Point mutations in a nanobody against a phage coiled-coil protein, mutant by mutant

Target: Coil containing protein, from unclassified Caudoviricetes (possibly one domain of it)

Target sequence: MNVAEIINKVEMLEDGMKRTSNAITLGLVAGSPQHVIDGLLNDYKRYSAEYYRFMQTKVEIDNGLREVIQITWDGSFYRDVIQNRGTGEYHVSYTNNIKWAKVFTDEKELQTAIEHVKKENYEYKLLKKR

Starting nanobody, with both chains numbered sequentially as shown: QVQLQESGGGLVQPGGSLRLSCAASGSPIKDHAVGWYRQAPGKQREPVAISALGGDPFYAEPVKGRFTISRDNAQNKVYLQMNSLKPEDTAVYYCWLLNLLLSSESWGQGTQVTVSS

All structures and binding changes here were computed, not measured: each outcome reflects how a structure prediction model scored that variant's interface.

1. The first mutant carried Phe58Asn, at the end of CDR2. Phe58 had packed against the target's Val29. For binding to the target, Phe58Asn was predicted to be beneficial, so it became the working design. In the model, Asn58 hydrogen-bonded to target Asn22 and Thr25 and also packed on Thr25, Leu26 and Val29. The likely reason is that its polar amide could bond with polar helix residues that Phe58 had not engaged.

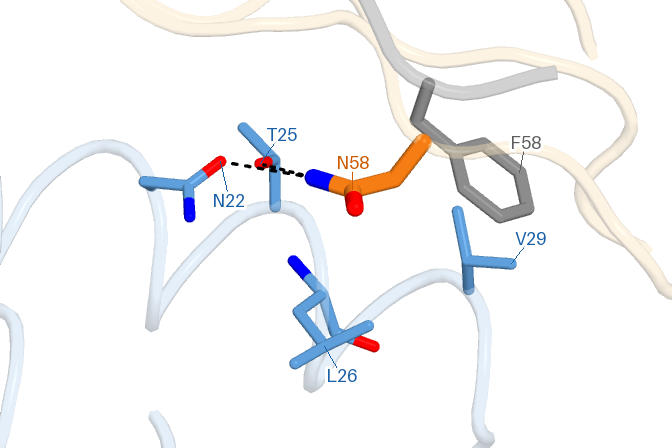
Phe58Asn, with the old side chain in gray, the new one in orange and target residues Asn22, Thr25, Leu26 and Val29 in blue. These views use one predicted model apiece and draw its polar contacts as dashes; some don't hold up in repeat predictions, and the text doesn't count them.

2. Next came Ala52Tyr, also in CDR2. Ala52 was a small residue resting against the target's Thr25. Our model estimated that Ala52Tyr strongly diminished binding, and the working design stayed as it was. Tyr52 had no reliably predicted placement, so there are no new contacts to read. Perhaps the much bulkier ring did not fit where alanine had.

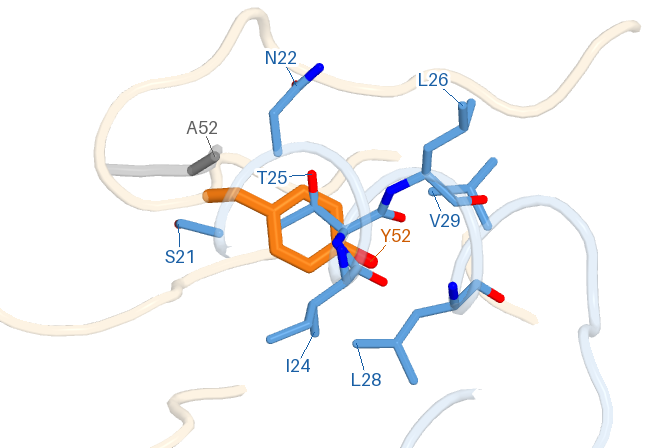
Ala52Tyr laid onto the earlier design's pose, near target residues including Ser21, Asn22 and Thr25.

3. This mutant combined Leu53Ala + Asn58Phe + Leu101Ile. Leu53 (CDR2) had packed on target Tyr44 while its backbone hydrogen-bonded to Ser21; Asn58 had made the contacts described above; Leu101 (CDR3) had packed on Tyr44. With the three mutations together, this binder was predicted to grip the target better, and it became the working design. Ala53 kept the backbone bond, Ile101 stayed on Tyr44, and Phe58, now restored, packed on Asn22, Thr25 and Leu26. Elsewhere, the binder's Asp56 gained a hydrogen bond to Asn22, and Leu100 reached Leu41. These new contacts may explain the gain, but nothing here separates the three mutations.

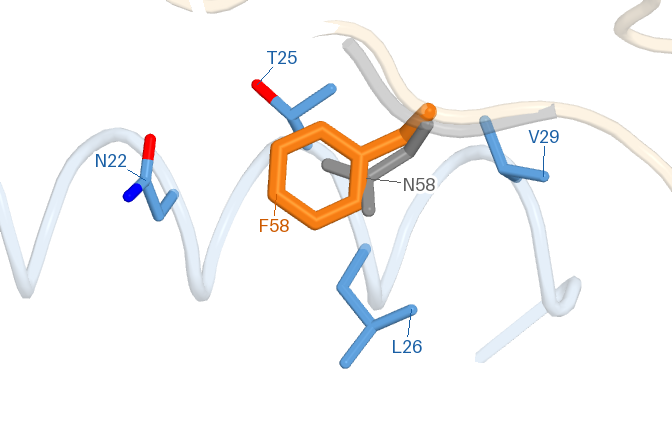
Asn58Phe, one of the three mutations, with target residues Asn22, Thr25, Leu26 and Val29.

4. Ile101Gln swapped a greasy CDR3 side chain, packed on the target's Tyr44, for a polar one. Summary line: Ile101Gln and predicted binding to the target. Direction: sharply downward. The working design was kept. Gln101 hydrogen-bonded to target Ser48 but no longer packed on Tyr44, and the binder's Leu100 lost Leu41. The new polar bond probably did not repay the lost hydrophobic packing.

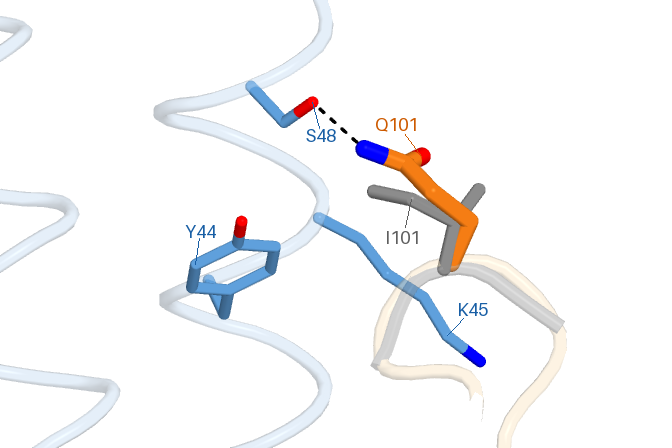
Ile101Gln, with target residues Tyr44, Lys45 and Ser48.

5. Asp56His replaced an acidic CDR2 residue that hydrogen-bonded to, and packed on, the target's Asn22. For binding to the target, Asp56His was predicted to be strongly detrimental, and the mutation was dropped. His56 made only slight contact with Asn22, and its hydrogen bond was gone. Phe58 picked up Val29, while Leu100 lost Leu41. Losing the bond to Asn22 is the likeliest cause.

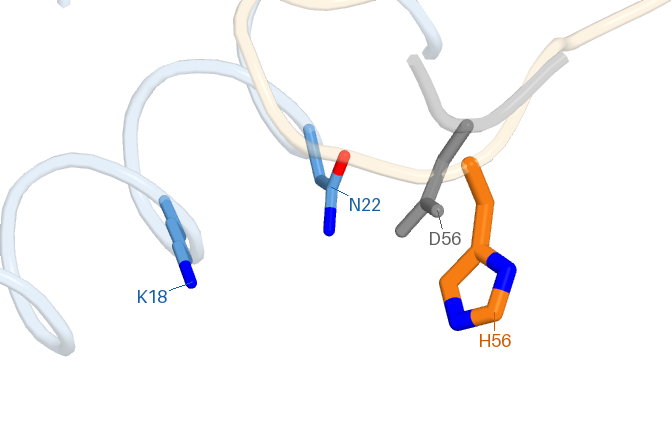
Asp56His, with target residues Lys18 and Asn22.

6. Leu98Met was a swap between two hydrophobic residues in CDR3. Leu98 had touched the target only lightly, near Ile24, Leu28 and Leu41. Our model estimated that Leu98Met greatly diminished binding, so the working design stood. Met98 could not be placed with confidence. The light contacts of Leu98 don't explain so large a drop, and I would leave the cause open.

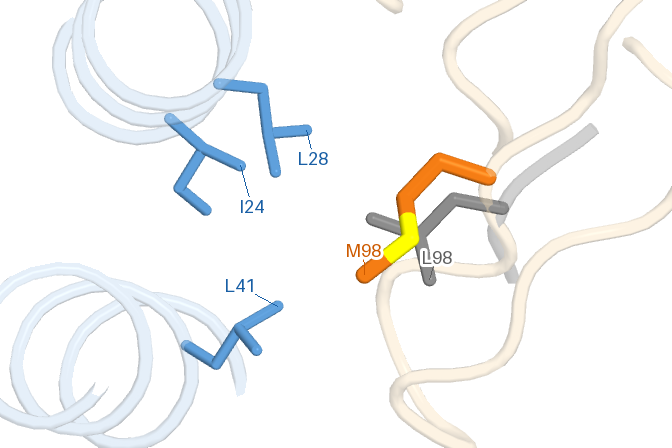
Leu98Met, with target residues Ile24, Leu28 and Leu41.

7. Phe58Val trimmed the CDR2 aromatic that packed on target Asn22, Thr25 and Leu26. With Phe58Val, this binder was predicted to grip the target much worse, and the mutation was not carried forward. Val58 packed on Thr25, Leu26 and Val29 but lost Asn22. Asp56 also lost its contacts with Asn22, and Leu100 lost Leu41. A smaller side chain probably covers less of this surface.

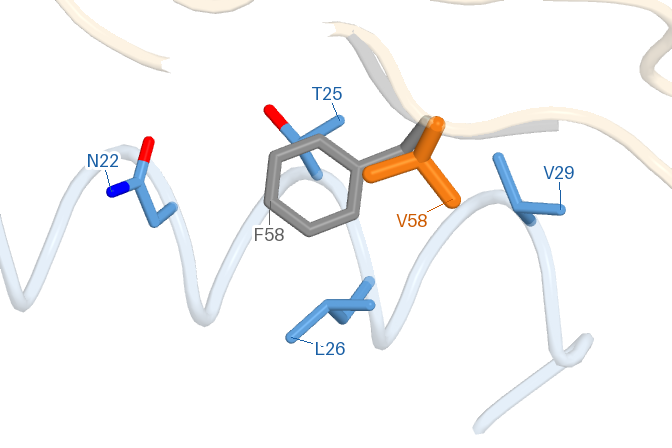
Phe58Val, with target residues Asn22, Thr25, Leu26 and Val29.

8. Ile101Asp put a negative charge at the CDR3 position that packed on the target's Tyr44. Summary line: Ile101Asp and predicted binding to the target. Direction: sharply downward. The working design was unchanged. The model gave no trustworthy position for Asp101. A charged side chain is a poor substitute for a hydrophobic one against an aromatic ring, which fits the result for Gln101 too.

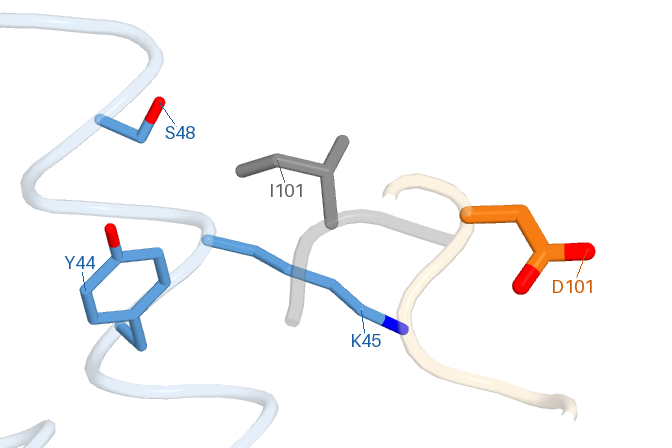
Ile101Asp laid onto the earlier design's pose, with target residues Tyr44, Lys45 and Ser48.

9. Ala52Ser added a single hydroxyl to the CDR2 residue packed on target Asn22 and Thr25. For binding to the target, Ala52Ser was predicted to be beneficial, and this mutant became the working design. Ser52 kept both packing contacts and gained a hydrogen bond to Asn22. Phe58 also reached Val29, though Ala53 lost its backbone bond to Ser21. Serine probably helps by adding polarity with very little bulk.

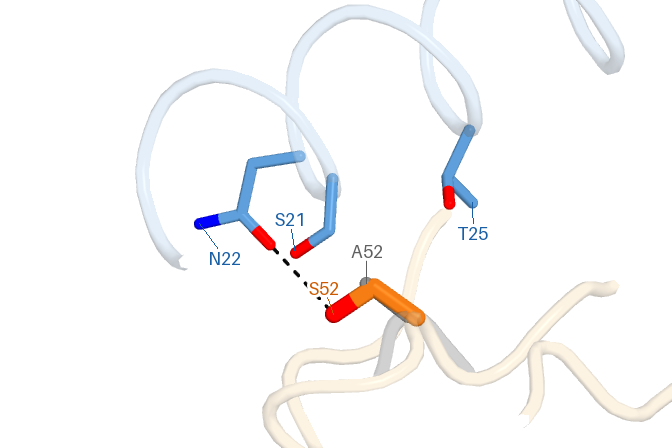
Ala52Ser, with target residues Ser21, Asn22 and Thr25.

10. This mutant combined Ala53His + Asp56Gln + Phe58Ile, all in CDR2. Ala53 had only brushed the target's Ser21. Asp56 had formed a salt bridge with Lys18 and a hydrogen bond to Asn22, and Phe58 had packed on Asn22, Thr25, Leu26 and Val29. Our model estimated that the combination greatly diminished binding, and it was set aside. His53 made a backbone hydrogen bond to Ser21, but Gln56 lost the salt bridge and the bond to Asn22, and Ile58 lost Asn22. Glutamine has no charge to pair with Lys18, though the drop can't be pinned on any one mutation.

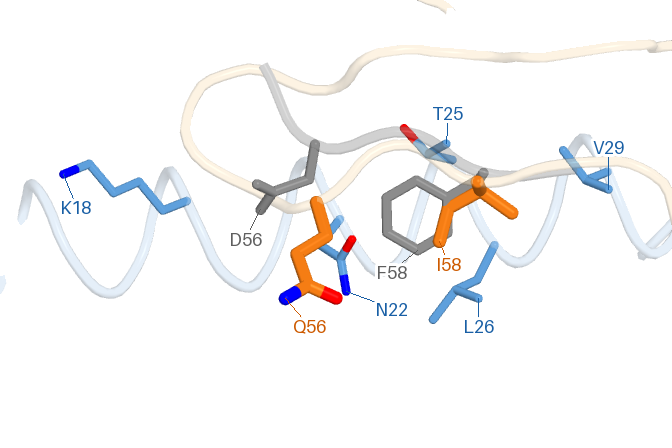
Phe58Ile and Asp56Gln, with target residues Lys18, Asn22, Thr25, Leu26 and Val29.

11. Phe58Gln tried a polar side chain in place of the aromatic one packed on target Asn22, Thr25, Leu26 and Val29. With Phe58Gln, this binder was predicted to grip the target much worse, so Phe58 stayed. Gln58 still packed on Thr25, Leu26 and Val29 but not Asn22, and it formed no hydrogen bond to compensate. Ala53 regained its backbone bond to Ser21. Losing the aromatic ring's hydrophobic surface is the probable cost.

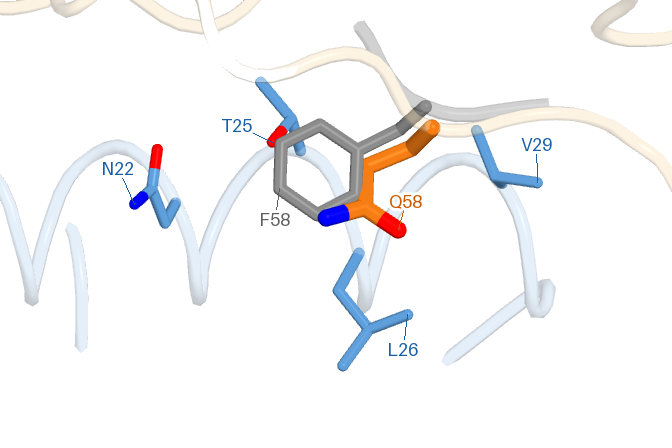
Phe58Gln, with target residues Asn22, Thr25, Leu26 and Val29.

12. Ser52Thr kept the hydroxyl and added a methyl group. Ser52 had hydrogen-bonded to target Asn22 and packed on Asn22 and Thr25. Summary line: Ser52Thr and predicted binding to the target. Direction: sharply downward. Ser52 was retained. Thr52 had no dependable modelled pose, so its contacts can't be compared. The extra bulk may be unwelcome, as it may have been with tyrosine here.

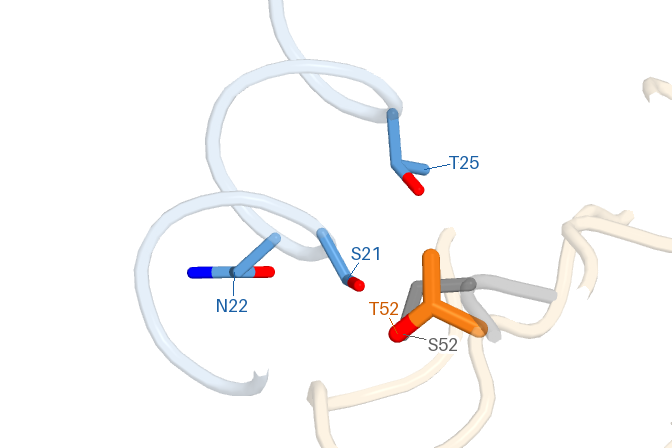
Ser52Thr, with target residues Ser21, Asn22 and Thr25.

13. Ser51Tyr changed a CDR2 residue with no steady contact to the target. For binding to the target, Ser51Tyr was predicted to be neutral, and the working design was left alone. Tyr51 found no steady contact either, although the backbone of the binder's Gly54 gained a hydrogen bond to Ser21. A side chain that does not meet the target would be expected to matter little.

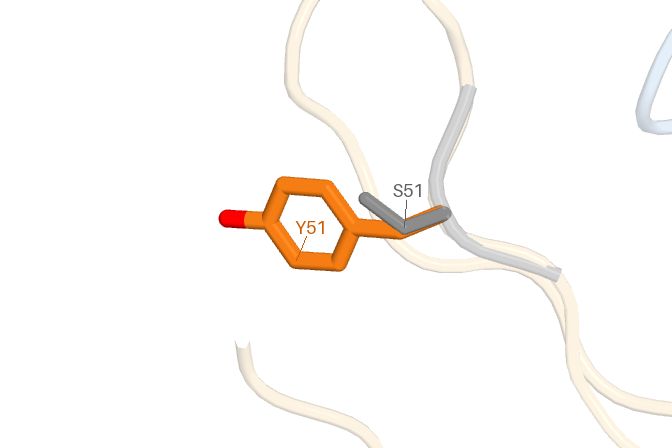
Ser51Tyr, with no target residue close enough to be drawn.

14. Ile50Pro altered a hydrophobic CDR2 residue packed on target Thr25, Leu28 and Val29. Our model estimated that Ile50Pro diminished binding, so the mutation was rejected. Pro50 kept Thr25 and Val29 but lost Leu28. Around it, Ser52 exchanged Thr25 for Ser21, and Phe58 lost Val29. Proline's smaller, rigid side chain probably fills this hydrophobic patch less well.

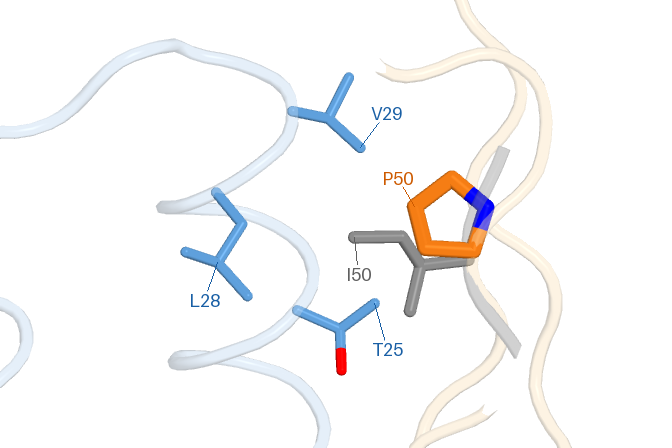
Ile50Pro, with target residues Thr25, Leu28 and Val29.

15. Phe58Met offered a flexible hydrophobic side chain in place of the ring packed on target Asn22, Thr25, Leu26 and Val29. With Phe58Met, this binder was predicted to grip the target worse, and Phe58 remained. Met58 held Asn22, Thr25 and Leu26 but lost Val29. Hydrophobicity alone seems not to replace the aromatic ring.

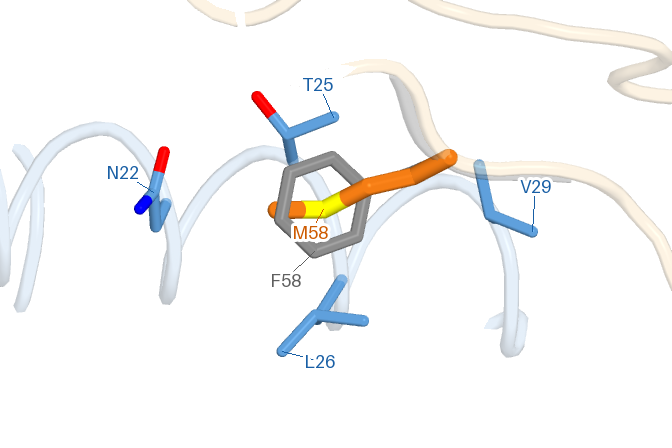
Phe58Met, with target residues Asn22, Thr25, Leu26 and Val29.

The best design overall was the mutant from paragraph 9. It differs from the start by Ala52Ser + Leu53Ala + Leu101Ile and is predicted to bind far better, with moderate confidence in its modelled interface.

Final sequence: QVQLQESGGGLVQPGGSLRLSCAASGSPIKDHAVGWYRQAPGKQREPVAISSAGGDPFYAEPVKGRFTISRDNAQNKVYLQMNSLKPEDTAVYYCWLLNLILSSESWGQGTQVTVSS

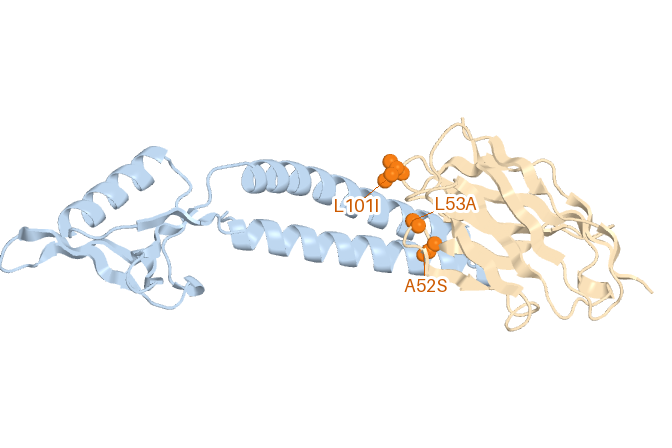
The whole final complex, with the target pale blue, the binder pale orange and the side chains that differ from the start shown as orange spheres.

What this target wants, as far as the predictions go, is a hydrophobic binder surface with a few well-placed polar contacts. At position 58 they favor phenylalanine over valine, glutamine and methionine in the later designs. Asparagine did beat it in the starting context, so that preference depends on the neighbors. Position 52 favors a small side chain with a hydroxyl: serine did better than alanine, while threonine and tyrosine both fared badly. Position 56 favors aspartate, facing the target's Lys18 and Asn22; histidine was poor, and glutamine failed only as part of a combination. Position 101 needs a hydrophobic residue against Tyr44, not glutamine or aspartate, but whether isoleucine beats leucine was never isolated, nor was the value of alanine at 53. Isoleucine suits position 50 better than proline, and leucine is best left at 98, for reasons the contacts don't show. Position 51 looks tolerant, judging from one mutation.